The binder covers a patch of strands and adjoining loops on a cyclophilin-like domain-containing protein from Sutterellaceae. This surface mixes tyrosines, leucines and a proline with polar and charged side chains.

Target sequence: MTDFIRFTAGGRTFKVELADTPAARAFRKVLPAKLPMLELNGNEKYFHFRDRTFPAAPAVHAKAGDVMLYQDDYVVIFYMTPENSPYTYTRIGRVTDTKDLIRALGSGNVDVSWE

The starting antibody Fv: VH: QVQLPESGPRLVKPSETLSLTCSVSGESISNLYASWTWIRQHPGKGLEWIGNIYYNGVTNYSPSLKTRLTISIDTSKNQFYLRLNSATAADTAVYYCARGDIGGGKYYDGGPTLEVWGQGTTVTVSS VL: DIVMTQSPLSLPVTPGEPASISCRSSQSLVDNNGFIFLDWYLQKPGQSPQLLIYLVSMRASGVPDRFSGSGSGTYFTLKISRVEAEDVGVYYCMQSQHSPPTFGQGTKVEIK

Co-folded model of the target and the binder:
Amino acid sequence: MTDFIRFTAGGRTFKVELADTPAARAFRKVLPAKLPMLELNGNEKYFHFRDRTFPAAPAVHAKAGDVMLYQDDYVVIFYMTPENSPYTYTRIGRVTDTKDLIRALGSGNVDVSWE
Amino acid sequence: QVQLPESGPRLVKPSETLSLTCSVSGESISNLYASWTWIRQHPGKGLEWIGNIYYNGVTNYSPSLKTRLTISIDTSKNQFYLRLNSATAADTAVYYCARGDIGGGKYYDGGPTLEVWGQGTTVTVSS
Amino acid sequence: DIVMTQSPLSLPVTPGEPASISCRSSQSLVDNNGFIFLDWYLQKPGQSPQLLIYLVSMRASGVPDRFSGSGSGTYFTLKISRVEAEDVGVYYCMQSQHSPPTFGQGTKVEIK
């Protein structure tokens, strides 16, 4: 069974194919949500959940289009692959069509509506 | 969970260097999203942000203290440090370390929310 | 530096009553993306400050829903819908929109 969620930023909606991970299932359960996501490093938008945690799984390196969990309480959209990064993340999902993703997210902080 | 005990001499003579250590436990100081921060509280007064440091050694300093201030980090010891040269009576305060978010942008583009604070240590600058 | 001015500086309250604290910035905290890095902290007697509210209105972990924040531009408000005895202490707003981050002078809330 293929599970999907969506997020909307910059007037554009993106479909995210959920990974088969406990983190992905737990993240879906907190939706819908409007998250004020912060820009970092020119490759990601992140949000720090200060009031909850998600089950971390064995971590992998992120690629452009990935939706990931850092540690157990940061959700991250990668819009570019972090080059030579030593950091690893738990999979939540992956944007199915990354066309216009960078433009829609913009160069700074962005409000992202998840559903 | 995360704890940030401050340590160092509680009495500093005028003109000497005020030096403090923050020992981080419950989290790696190399957290990509963390800002490691010093704040102080003067007797009977409010809070003053001193400066911060990130895991890679990048710092931001309060303009009023910048010429006397050094903040450093040792990731192998999971510690960061405050050094304030040429101490005066005006530097008498309770000193806190805190863990905040890195904020937006490249390291500071707004927003170090101070999520976890140490217990504070009182430093008196007196003859 | 941005000056943060709190009002009132002292706020005696009766448990069960509402309380409201304002914080005004010397410059607008509006950003290009609508984000406002304005936080509220509580320092209970004998304790370190603790985060209550971030991004104007987001409650920190473990903070009861009787605490709420609002505002925009230069004027921000923290409200306690029904004050409890454990809510006594000094409340600080802080802007971190612009470097350096700056705090308000504090509002002491105490039971009368």

Nothing here is measured: structures and outcomes alike are computed predictions. Numbering runs sequentially along each chain rather than following an antibody scheme. Each round mutates the best design so far, called the incumbent.

## Round 1

Light-chain Phe35 to Lys replaces a CDR-L1 ring lying against target Pro36, Leu38, Asn109, Val110 and Asp111. Following this mutation, the complex shows severely impaired predicted binding, and the starting design stays. No reliable pose emerges, but a charged, flexible side chain probably suits this largely nonpolar patch poorly.

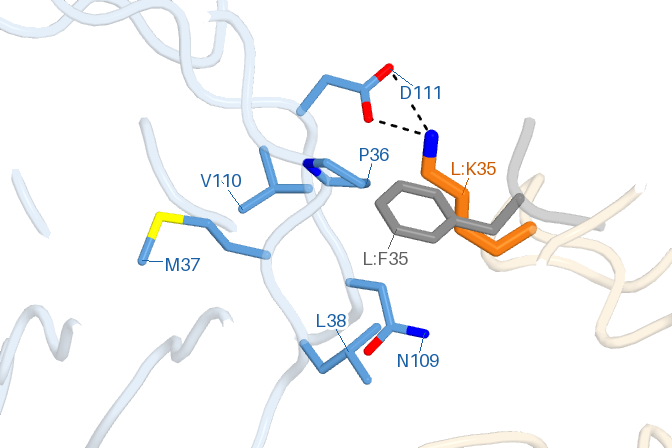
Light-chain Phe35 (gray) to Lys (orange), with target residues including Pro36, Leu38 and Val110 in blue. Only one of the repeated predictions is pictured each time, with dashes for its possible hydrogen bonds; the text goes by what most predictions agree on, which may be fewer bonds.

## Round 2

Heavy-chain Asp101 to Glu lengthens a CDR-H3 acid that hydrogen-bonds to target His48 and forms a salt bridge with Arg50. The mutation is predicted to leave binding about unchanged and is not kept. Glutamate bonds to target His48 and Tyr74 but loses the salt bridge, and some contacts elsewhere disappear, so gains and losses may cancel.

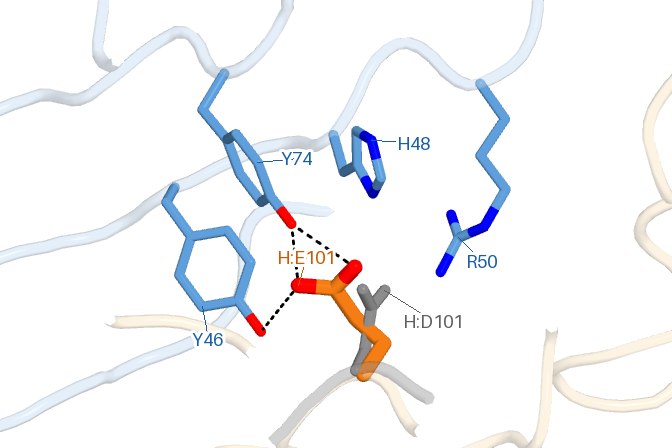
Heavy-chain Asp101 to Glu, with target His48, Arg50 and Tyr74.

## Round 3

Heavy-chain Leu32 to Ile alters a CDR-H1 residue that touches target Tyr87 and bonds through its backbone to Tyr70. The variant's modelled engagement remains roughly steady, so the incumbent stands. Isoleucine rests against both tyrosines without that bond, while heavy-chain Asn31 gains one to target Tyr74, apparently an even trade.

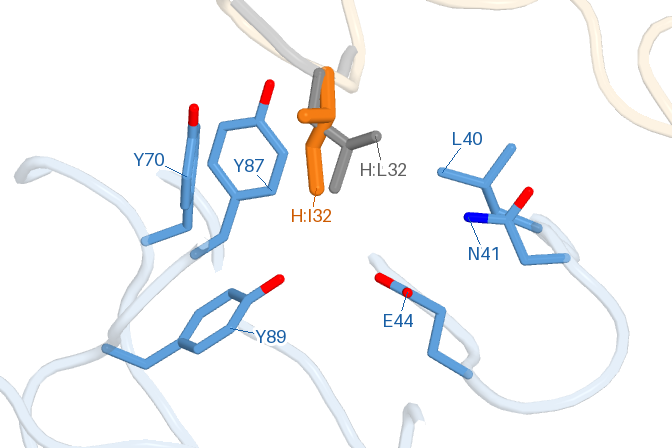
Heavy-chain Leu32 to Ile, with target Leu40, Tyr70 and Tyr87.

## Round 4

Heavy-chain Asp101 to Leu removes the acid that meets target His48 and Arg50. This binder is predicted to underperform the incumbent and is set aside. Its pose is uncertain, but since glutamate is tolerated, the position probably needs negative charge or hydrogen bonding, and leucine's side chain offers neither.

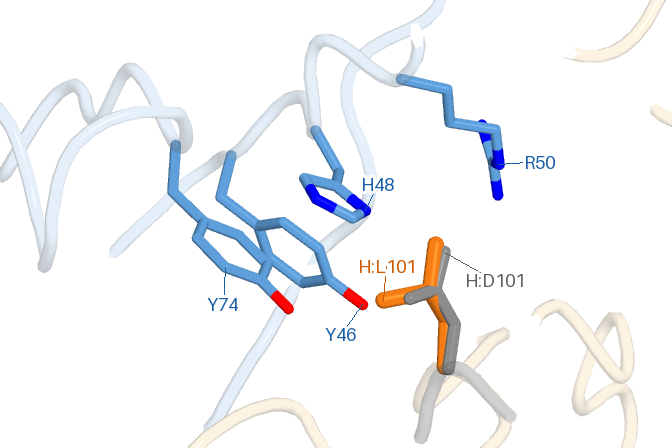
Heavy-chain Asp101 to Leu, with target Tyr46, His48 and Arg50.

## Round 5

Heavy-chain Glu115 to Asp shortens another CDR-H3 acid, also bonded to target His48 and paired with Arg50. With this mutation, the complex shows improved predicted binding, making the variant the incumbent.

Aspartate keeps the salt bridge and releases the histidine. Elsewhere, light-chain Met58 meets target Pro36 and heavy-chain Asn31 bonds to target Tyr74, while CDR-H3 gives up contacts with target Glu39 and Tyr46. The shorter acid may let the antibody settle differently.

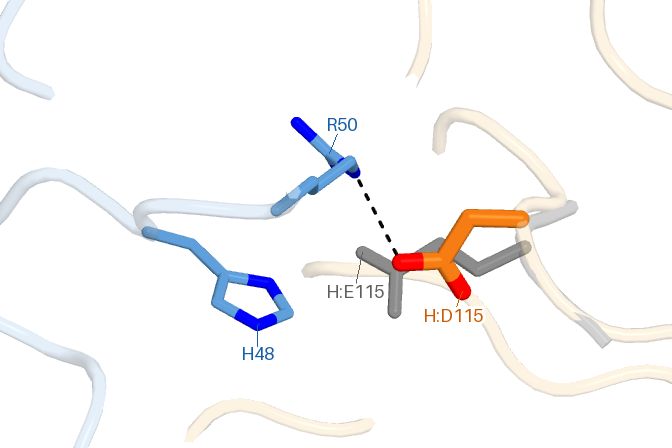
Heavy-chain Glu115 to Asp, with target His48 and Arg50.

## Round 6

Heavy-chain Tyr33 to Lys replaces a CDR-H1 ring nestled among target Leu40, Tyr46, Tyr70 and Tyr74 and hydrogen-bonded to Glu44. The mutation is predicted to weaken binding and is dropped. Lysine forms a salt bridge with target Glu44 and still touches the tyrosines, but loses Leu40. The charge pair probably cannot repay the loss of a well-fitted ring.

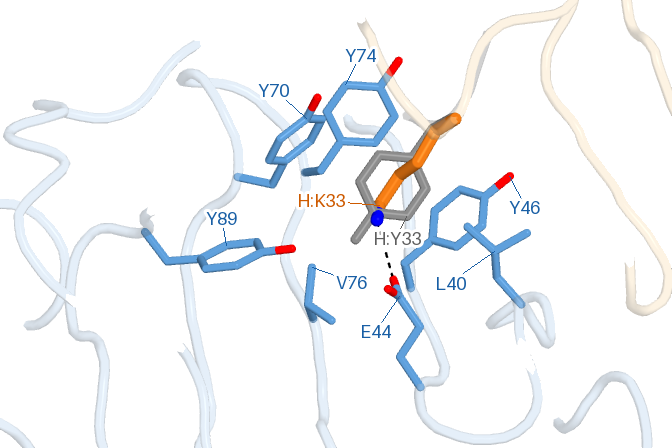
Heavy-chain Tyr33 to Lys, with target Glu44, Tyr46, Tyr70 and Tyr74.

## Round 7

Heavy-chain Asp115 to Gln neutralizes a partner of target Arg50, while light-chain Phe35 to Tyr adds a hydroxyl to the ring against target Pro36, Leu38 and Val110. The variant's predicted engagement fades sharply, and neither mutation is kept. There is no dependable pose to inspect. A lost salt bridge, a poorly accommodated hydroxyl or both could be responsible.

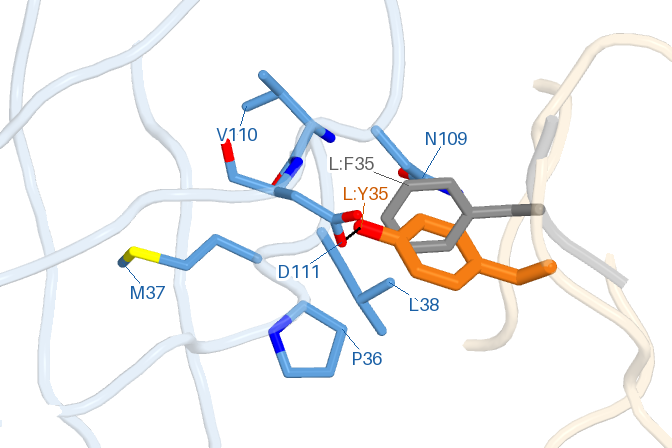
Light-chain Phe35 to Tyr, with target Pro36, Leu38 and Val110.

## Round 8

Heavy-chain Leu32 to Tyr comes with heavy-chain Tyr55 to His in CDR-H2. Both old residues touch target Tyr87, and the leucine's backbone bonds to target Tyr70. The binder carrying both outperforms the incumbent in predicted binding and replaces it.

The new tyrosine keeps the backbone bond, lies against target Leu40, Tyr70 and Tyr87, and hydrogen-bonds to Asn41. The histidine stays against target Tyr87 and adds a hydrogen bond to it. Broader packing and new polar contacts plausibly help, though neither mutation can be credited alone.

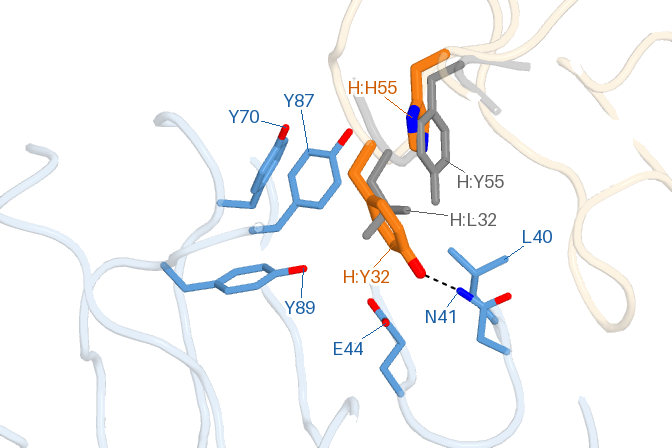
Heavy-chain Leu32 to Tyr and Tyr55 to His, with target Asn41, Tyr70 and Tyr87.

## Round 9

Heavy-chain Tyr32 to Leu removes the ring bonded to target Asn41, and heavy-chain Gly103 to Glu enlarges a CDR-H3 residue that only grazes target Glu39. Following these mutations, computed binding is greatly impaired, and the incumbent stays. Leucine loses the asparagine bond but retains the position's other contacts, while glutamate finds no stable partner. Replacing glycine may also strain the loop, but the effects cannot be separated.

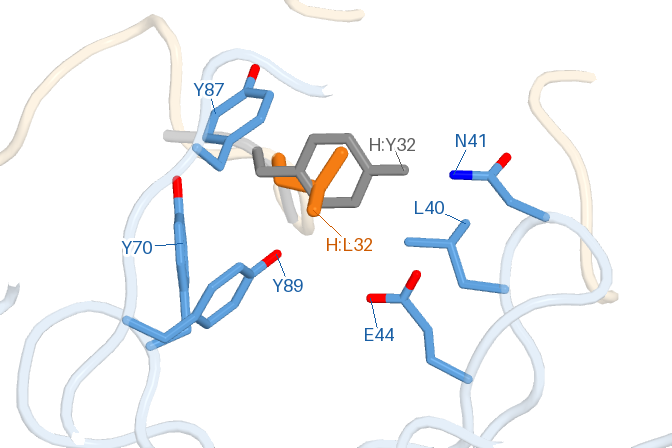
Heavy-chain Tyr32 to Leu, with target Leu40, Asn41 and Tyr87.

## Round 10

Heavy-chain Ile102 to Glu changes a CDR-H3 residue that touches target Leu40 and bonds through its backbone to Tyr46. Light-chain Tyr54 to Thr shrinks a framework residue resting on target Arg50. Together they are predicted to weaken binding greatly and are discarded. The pose shifts, with glutamate only brushing the former partners and threonine making no lasting contact. Lost packing at either site could explain this.

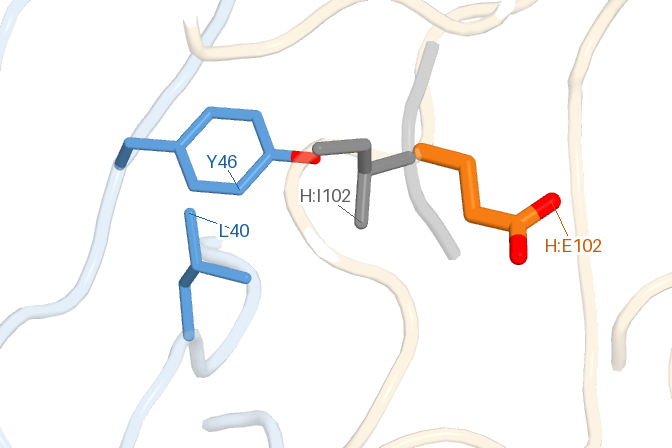
Heavy-chain Ile102 to Glu, with target Leu40 and Tyr46.

## Round 11

Heavy-chain Ser30 to Arg alters a CDR-H1 residue whose backbone bonds to target Tyr87, and light-chain Phe35 to Arg replaces the ring covering target Pro36, Leu38 and Val110. The variant's engagement is expected to fade, so the incumbent holds.

The heavy-chain backbone bond survives. Light-chain Arg35 gains a salt bridge with target Asp111 but leaves Leu38 and Val110. Charge again seems a poor substitute for ring packing, although the other arginine may contribute.

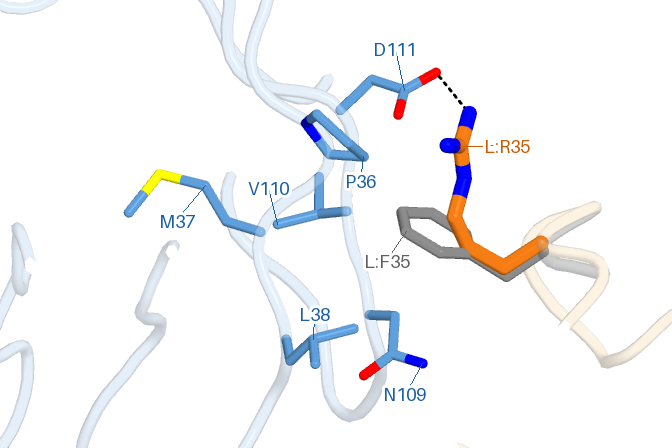
Light-chain Phe35 to Arg, with target Leu38, Val110 and Asp111.

## Round 12

Heavy-chain Tyr32 to Gly strips away the ring contacting target Leu40, Asn41, Tyr70 and Tyr87. Light-chain Asn33 to Gly removes a CDR-L1 side chain bonded to the backbone of target Asn109. This binder falls short of the incumbent in modelled binding and is dropped. Heavy-chain Gly32 makes only a backbone bond to target Tyr87, and light-chain Gly33 scarcely reaches target Asn109. Lost contacts and looser loops may both matter.

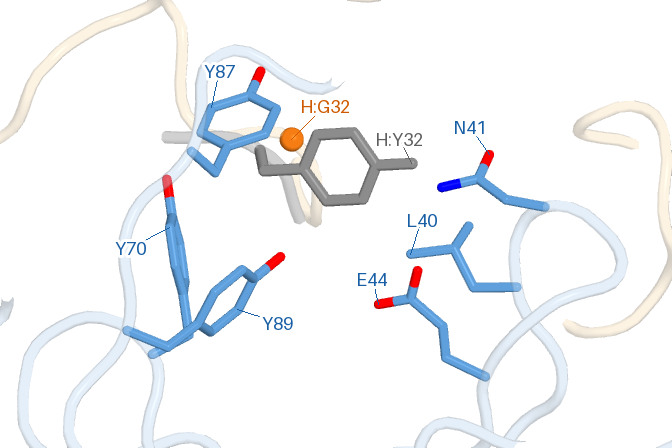
Heavy-chain Tyr32 to Gly, with target Leu40, Asn41, Tyr70 and Tyr87.

## Round 13

Heavy-chain Tyr33 to Trp enlarges a ring now surrounded by target Leu40, Tyr46, Tyr70, Tyr74 and Val76 and hydrogen-bonded to Glu44 and Tyr89. After this mutation, the complex shows much poorer predicted binding, so tyrosine stays. No trustworthy pose results. Tryptophan is probably too bulky for the pocket, and it lacks tyrosine's hydroxyl.

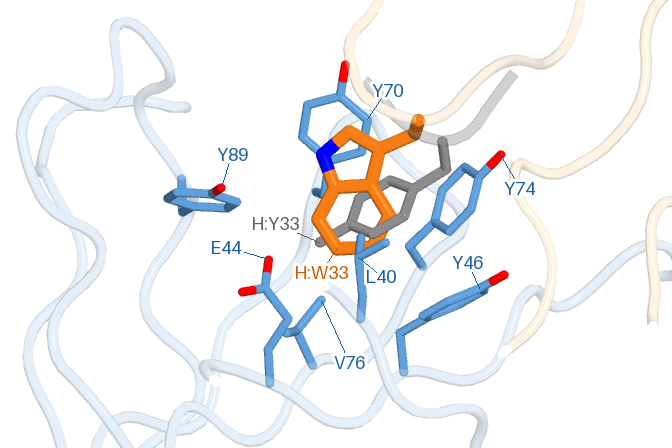
Heavy-chain Tyr33 to Trp, with target Glu44, Tyr46, Val76 and Tyr89.

## Round 14

Heavy-chain Ile102 to Arg changes the residue meeting target Leu40 and Tyr46, while light-chain Leu29 to Val trims a CDR-L1 residue with no consistent target contact. The pair is predicted to strengthen binding, and both are kept.

Arginine preserves the packing and backbone bond, probably using its hydrocarbon stem against the leucine, while valine gains no stable contact. Heavy-chain Asp101 trades its bond to target His48 for packing against Leu38, and light-chain Asn33 loses its packing against target Asn109. These contacts do not clearly explain the gain.

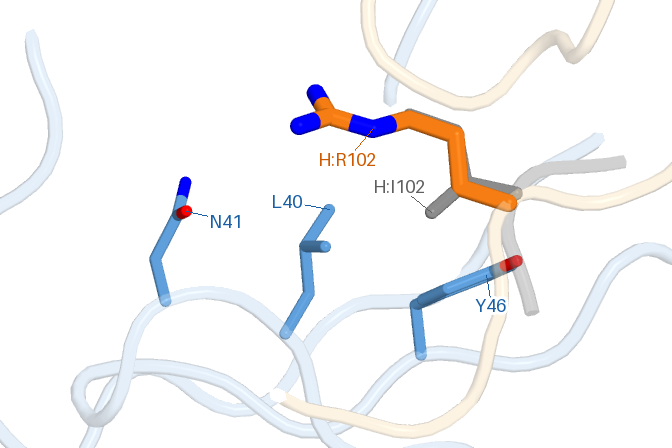
Heavy-chain Ile102 to Arg, with target Leu40, Asn41 and Tyr46.

## The resulting design

The round 14 variant is the best overall, with a confidently modelled interface and far better predicted binding than the start. It carries heavy-chain Leu32 to Tyr, Tyr55 to His, Ile102 to Arg and Glu115 to Asp, plus light-chain Leu29 to Val.

Final sequence: VH: QVQLPESGPRLVKPSETLSLTCSVSGESISNYYASWTWIRQHPGKGLEWIGNIYHNGVTNYSPSLKTRLTISIDTSKNQFYLRLNSATAADTAVYYCARGDRGGGKYYDGGPTLDVWGQGTTVTVSS VL: DIVMTQSPLSLPVTPGEPASISCRSSQSVVDNNGFIFLDWYLQKPGQSPQLLIYLVSMRASGVPDRFSGSGSGTYFTLKISRVEAEDVGVYYCMQSQHSPPTFGQGTKVEIK

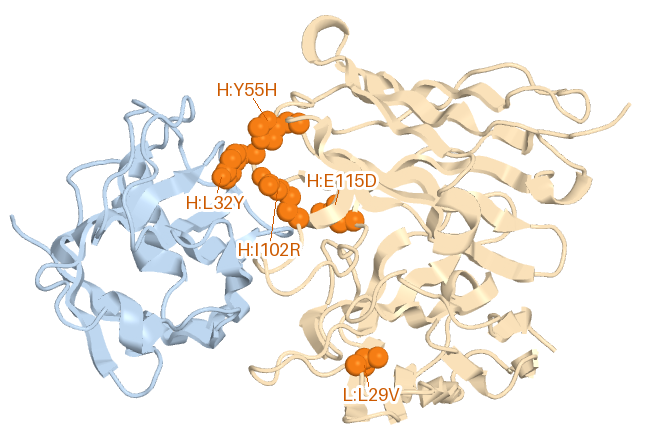
The final complex, with the target pale blue, the binder pale orange and side chains that differ from the start as orange spheres.

## What the target wants

The predictions favor well-fitted aromatic anchors: heavy-chain Tyr33 in the tyrosine-lined pocket around target Glu44, and light-chain Phe35 over target Pro36, Leu38 and Val110. Heavy-chain Tyr32 and His55 are favored as a pair, combining packing with hydrogen bonds to target Asn41 and Tyr87.

They also favor acids facing target Arg50, with aspartate preferred at heavy-chain 115 and either acid tolerated at heavy-chain 101. Heavy-chain 102 appears to need a side chain that can lie against target Leu40, as isoleucine and arginine do.

The predictions argue against trading the anchors for charges, even when a salt bridge forms, against tryptophan at heavy-chain 33, and against leucine at heavy-chain 101. On the less certain evidence of paired mutations, they also disfavor neutralizing heavy-chain 115, placing glutamate at heavy-chain 102 or 103, and cutting contacting side chains back to glycine.